Researcher: How can a nanobody grip a surface where a few hydrophobic side chains lie among acids, lysines and exposed backbone? That is the problem at this site on a thioesterase-like superfamily protein from Kurthia.

The target is: MNRLDFLLEQGIKASPSESLLNVTFKEANKGQSICHWHITPEQLNGNGTVLGGFITAAADIGMAYALLSVVKPDIAFTSISIQSTYHRPGTVGEAEIRTVVKKLGKTIAYVEAEVYQRNRVIATITSSLMLIKAS

The starting nanobody is: EVQLVESGGGVVQPGGSLRLSCAASGFTSDINIMYWYRQAAGIERELIARIFRSGSADYVDSVKGRFTISRDNSENTMYLQMNSLRAEDTGLYYCAAIVRDGTTGDTKKYWGQGTLVTVSS

This is the structural model for those sequences.
Amino acid sequence: MNRLDFLLEQGIKASPSESLLNVTFKEANKGQSICHWHITPEQLNGNGTVLGGFITAAADIGMAYALLSVVKPDIAFTSISIQSTYHRPGTVGEAEIRTVVKKLGKTIAYVEAEVYQRNRVIATITSSLMLIKAS
Amino acid sequence: EVQLVESGGGVVQPGGSLRLSCAASGFTSDINIMYWYRQAAGIERELIARIFRSGSADYVDSVKGRFTISRDNSENTMYLQMNSLRAEDTGLYYCAAIVRDGTTGDTKKYWGQGTLVTVSS
């Protein structure tokens, strides 16, 4: 049993950030996740494209689901670093966040995400996370 | 009203096959994950297979290669094809589903009532 399975058995409330960003869980298994992201006008910068920091935050949610699918139920995590490369502007509409846990160590995990819109990668994100015992 | 209804259980000889169905009705949101559980008399339910909307599926080792889970998203129905049945496969088979509320984003797990599979030795 992984931590995601444990949380799903308890009933998961959407986090405030999932609700704020309109990011929804589709699936997560074996260190991979797929989330749907409905981008709204409220998420745009002053030039009519998605604020880059919101792309990073949306990917961070997907990374959490991917990591939840491979850690034990008593393991939590916190980000050490997150880095983004923005390849294309994001626009209002539907996007998909695909995440892969690339390395799961004893104390450190490394995760990569790609954000897709209109069948193109608009951003790539990497993160290192510390694994800690959940209290 | 939300319902999961299993069907297709019955009595079968060892080595035989059965196909279970789970029909989902009354759901207003897409079903994220569907599950098959089984429960032998006097023990806890065990997860045996699950399937995501994408069609990606997982199995426990005891059923790998013998059981195949599938789903038809347009009919909101899940299936379990059970081949090479053994006496230890006898039990009550439950369908379960995880649904994410499109408004709140919260998840809830729903259960069917079960369908009985008996493998007589």

Modeller: It has to cover the oily patches while giving polar groups partners in exchange for the water they lose. All structures and outcomes here are computed predictions, untested by experiment.

Researcher: In the binder's CDR1, I33 rests against target F25. What does I33A do?

Modeller: Predicted binding is weaker, so the starting design remains the running best. The model cannot place this candidate reliably, leaving no contacts to interpret. Alanine may simply offer too little hydrophobic surface.

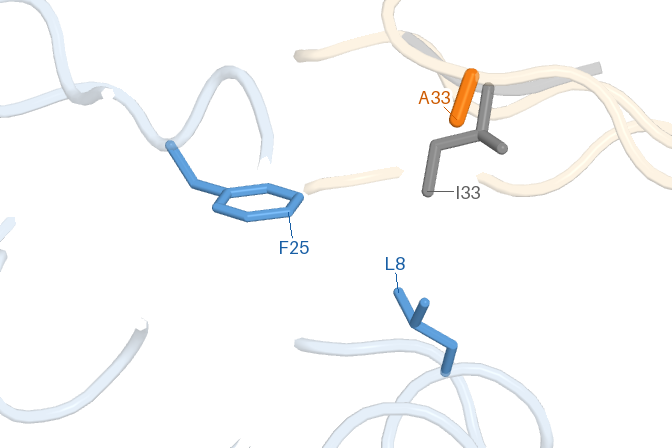
Binder replacement I33A, with the old side chain gray, the new one orange, and target L8 and F25 blue. Each close-up shows one of several predicted models, with close polar atoms joined by dashes; only those that persist from model to model count as bonds in the text.

Researcher: And I33L, at that same contact with target F25?

Modeller: It underperforms in silico. Leucine loses F25 and only grazes target L8, while binder D106 loses its hydrogen bond to the target's A14 backbone. Isoleucine's shape probably matters as well as its bulk.

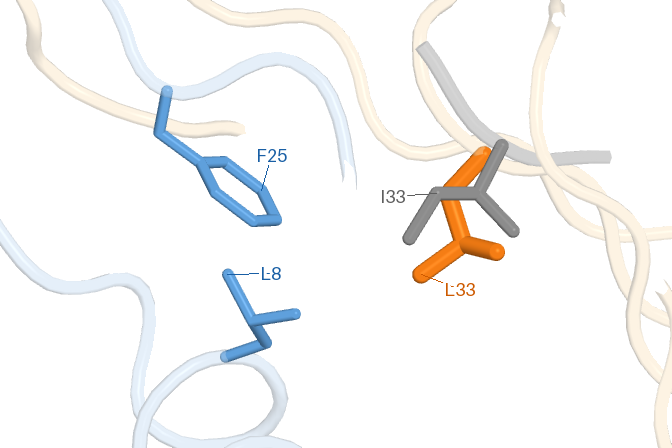
I33L, shown with target L8 and F25.

Researcher: Binder S54 in CDR2 hydrogen-bonds to target E27, and G105 in CDR3 brushes target I12 and A14. What about S54T with G105R?

Modeller: The modelled interface deteriorates. Threonine keeps the bond and adds packing against E27, while arginine merely skims target A14, S19, N22 and T24. These contacts don't explain the decline, and neither replacement can be singled out.

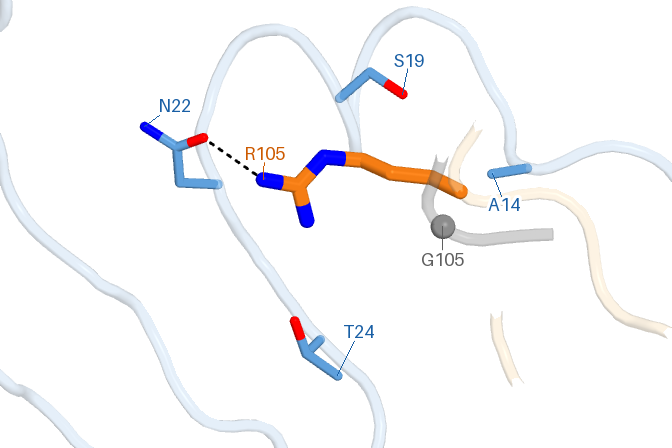
G105R, shown with target A14, S19, N22 and T24.

Researcher: Binder F52 in CDR2 lies against target E27 and N29. How does F52W fare?

Modeller: Predicted affinity is higher, making this the running best. Tryptophan retains both contacts and also reaches target F25 and A28. Its larger ring likely helps by covering more of that strand.

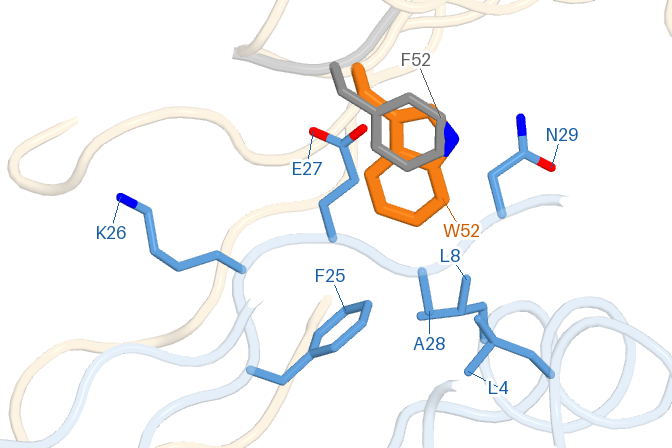
F52W, shown with target L4, L8 and F25 through N29.

Researcher: In CDR3, R100 now forms a salt bridge with target E18, hydrogen-bonds to Y65, and contacts T24 and F25. What happens with R100Q?

Modeller: The modelled interface improves, and Q100 joins W52 in the running best. Glutamine trades those contacts for a hydrogen bond to the target's F25 backbone. Pairing that backbone with a shorter, neutral side chain may be worth more than holding a flexible arginine in place.

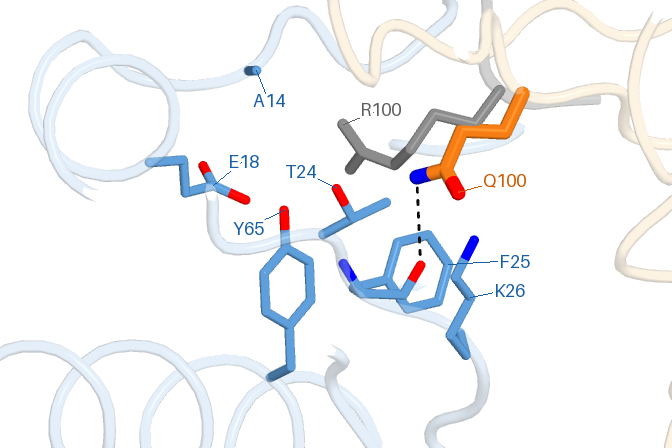
R100Q, shown with target E18, T24, F25, K26 and Y65.

Researcher: Binder W52 covers target F25 and E27 through N29. T107 in CDR3 touches target L8 and bonds to the I12 backbone through both its own backbone and its side chain. What about W52F with T107S?

Modeller: Predicted binding is much weaker. Phenylalanine loses F25, and serine keeps only the backbone pairing with I12, although binder N32 and I33 gain contacts with F25. Undoing the tryptophan plausibly contributes, given its earlier effect, but serine's share is unresolved.

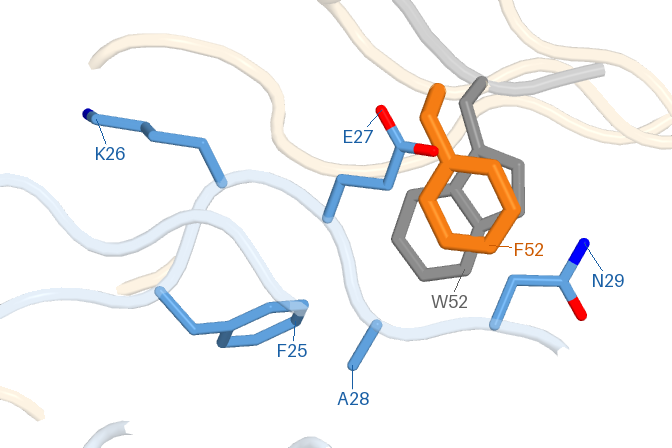
W52F, shown with target F25 through N29.

Researcher: R50 in CDR2 makes a salt bridge with target D5 and a hydrogen bond to N29. Suppose R50Q comes with W52I, at the position covering the target strand?

Modeller: That candidate is far less likely to bind, by the model. No dependable arrangement of the complex emerges. Losing the charge, the broad ring or both could be responsible.

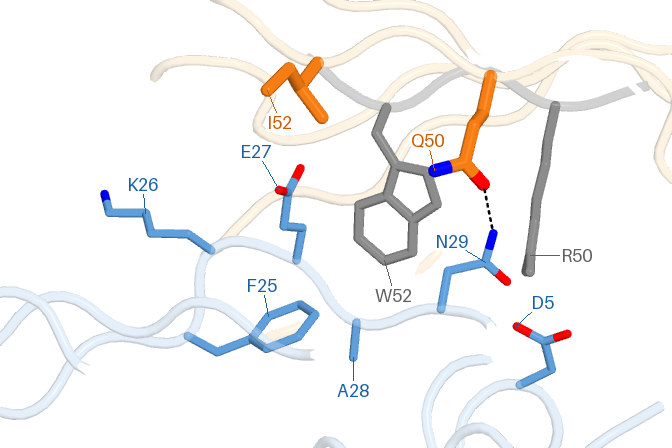
W52I and R50Q, shown with target D5 and F25 through N29.

Researcher: S56 in CDR2 has only glancing contact with target E27 and N29. What does S56G give?

Modeller: Lower predicted affinity. Glycine makes no lasting contact with the target. So little contact is lost that added loop flexibility may be the better explanation.

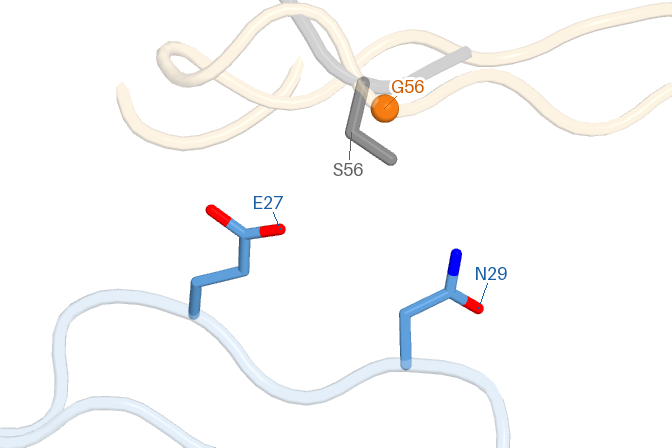
S56G, shown with target E27 and N29.

Researcher: Returning to binder R50, the partner of target D5 and N29, what about R50Y alone?

Modeller: The modelled interface deteriorates sharply. Tyrosine just brushes N29, the salt bridge disappears, and binder D58 loses its own bond to N29. New contacts from binder N32, S56 and Q100 don't compensate, suggesting that arginine's charge and reach anchor this polar patch.

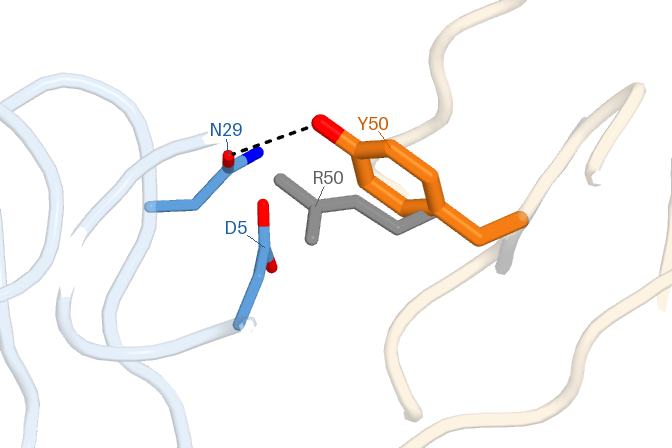
R50Y, shown with target D5 and N29.

Researcher: Y35 in CDR1 lightly touches target L8. How does Y35D compare with the running best?

Modeller: It underperforms in silico. Aspartate finds no stable partner. Binder I33 and T107 gain packing, but R50 loses its bond to target N29, and binder K109 its packing against target E9. Tyrosine may support neighbouring contacts, and a charge probably suits the area near L8 poorly.

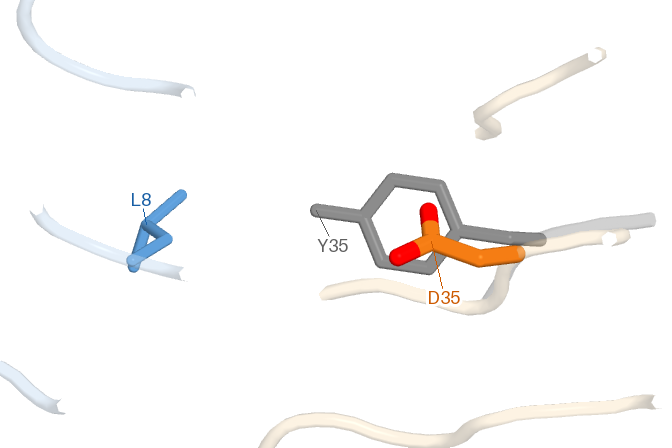
Y35D, shown with target L8.

Researcher: What about T107N, where the binder's threonine meets target L8 and the I12 backbone?

Modeller: Predicted binding is weaker. Like serine, asparagine retains only the backbone pairing, while binder N32 gains a bond to the target's F25 backbone. Threonine seems to fit because it offers both a hydroxyl for I12 and a methyl for packing.

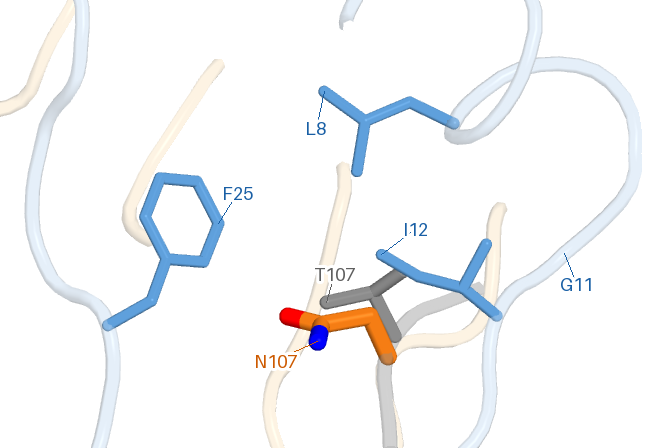
T107N, shown with target L8, G11, I12 and F25.

Researcher: And S56D, at the binder serine that skims target E27 and N29?

Modeller: Predicted affinity is lower. Aspartate gains a hydrogen bond to N29 and a salt bridge with target K30, and further contacts appear elsewhere, but it sits close to the negative E27. Repulsion may outweigh those gains.

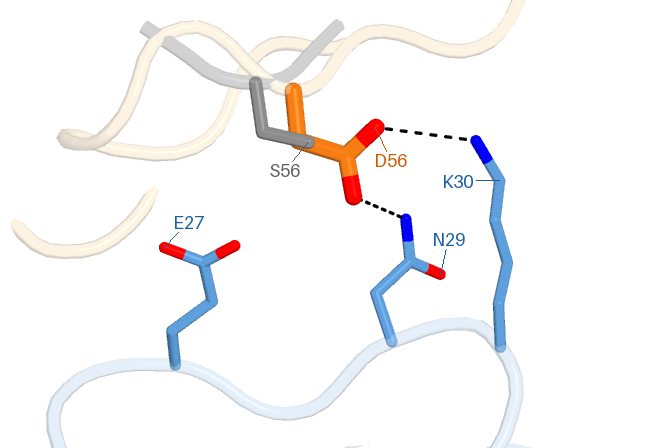
S56D, shown with target E27, N29 and K30.

Researcher: D106 in CDR3 leans on target K13 and hydrogen-bonds to the A14 backbone. What follows from D106Y?

Modeller: By the model, this candidate is less likely to bind. Tyrosine still lies against K13 but loses the bond to A14. Binder N32, W52 and S54 gain contacts, yet a compact acceptor with a negative charge beside the lysine appears more valuable.

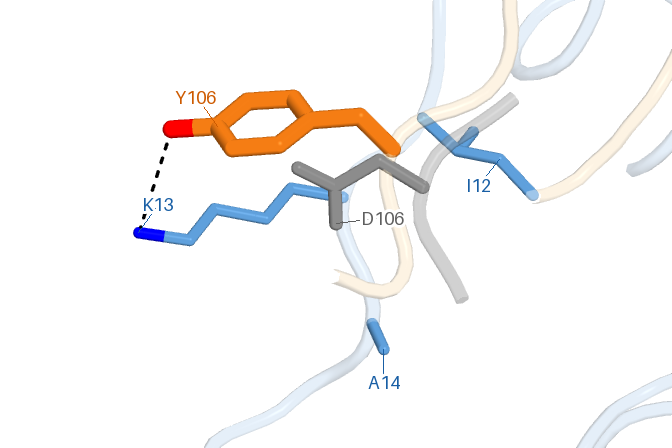
D106Y, shown with target I12, K13 and A14.

Researcher: In the running best, N32 in CDR1 bonds to the target's K26 backbone, and binder S56 still grazes target E27 and N29. What about N32L with S56N?

Modeller: The pair outperforms in silico and is carried forward. Leucine nestles against target F25 and K26, and asparagine hydrogen-bonds to E27. Target K26 also gains a salt bridge with binder D30 and a hydrogen bond with binder Q100. Both added packing and a neutral donor beside E27 could help, but their effects can't be separated.

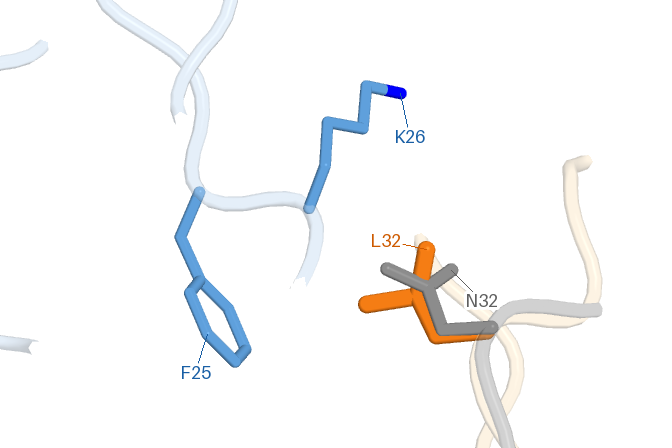
N32L, shown with target F25 and K26.

Researcher: Binder Q100 now bonds to target K26 and the F25 backbone. What does Q100Y do?

Modeller: The modelled interface deteriorates. Tyrosine keeps the backbone bond and touches target T24. Although binder W52 gains packing against K26, that lysine loses both its bond to position 100 and its salt bridge with binder D30. Glutamine probably accommodates this polar network better.

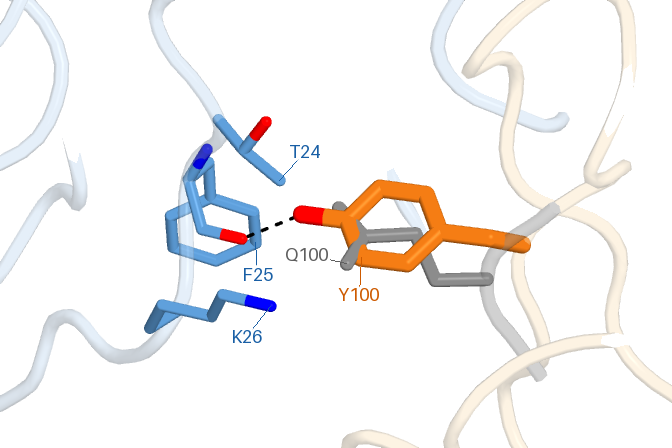
Q100Y, shown with target T24, F25 and K26.

Researcher: Which design comes out best overall?

Modeller: The one carrying N32L, F52W, S56N and R100Q. Its predicted binding is much stronger than the starting design's, and the model is confident in its interface.

Its sequence is: EVQLVESGGGVVQPGGSLRLSCAASGFTSDILIMYWYRQAAGIERELIARIWRSGNADYVDSVKGRFTISRDNSENTMYLQMNSLRAEDTGLYYCAAIVQDGTTGDTKKYWGQGTLVTVSS

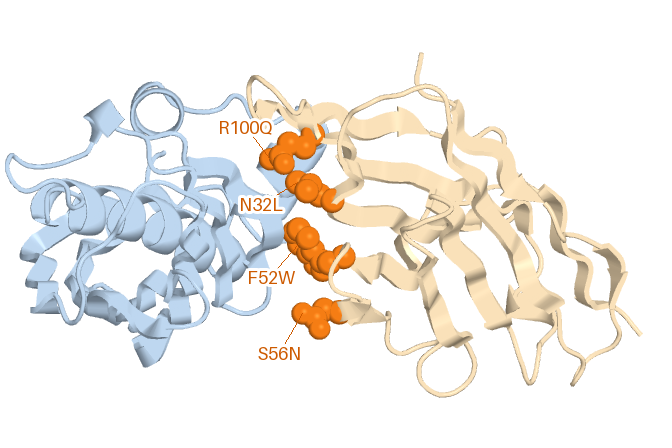
The whole final complex, with the target pale blue, the binder pale orange, and side chains that differ from the start as orange spheres.

Researcher: What does this target want from a binder?

Modeller: Along the target strand from F25 to N29, the predictions favor a broad aromatic ring at binder position 52 and glutamine at 100 to bond with the backbone. They favor hydrophobic L32 and neutral, polar N56 as a pair, with binder D30 meeting target K26. Binder R50 supplies a long, positive side chain for target D5 and N29, while binder S54 bonds to target E27 and binder D58 to target N29 and K30.

Against the target loop from I12 to A14, they favor a small acid at binder position 106 and threonine at 107. Binder I98 and K109 meet target L8 and E9 on the helix, though no replacement probes them.

The predictions argue against removing the binder's R50, shrinking W52, placing glycine or an acid at 56, or putting tyrosine at 100 or 106. They also favor keeping I33 and Y35, modest as their direct contacts look.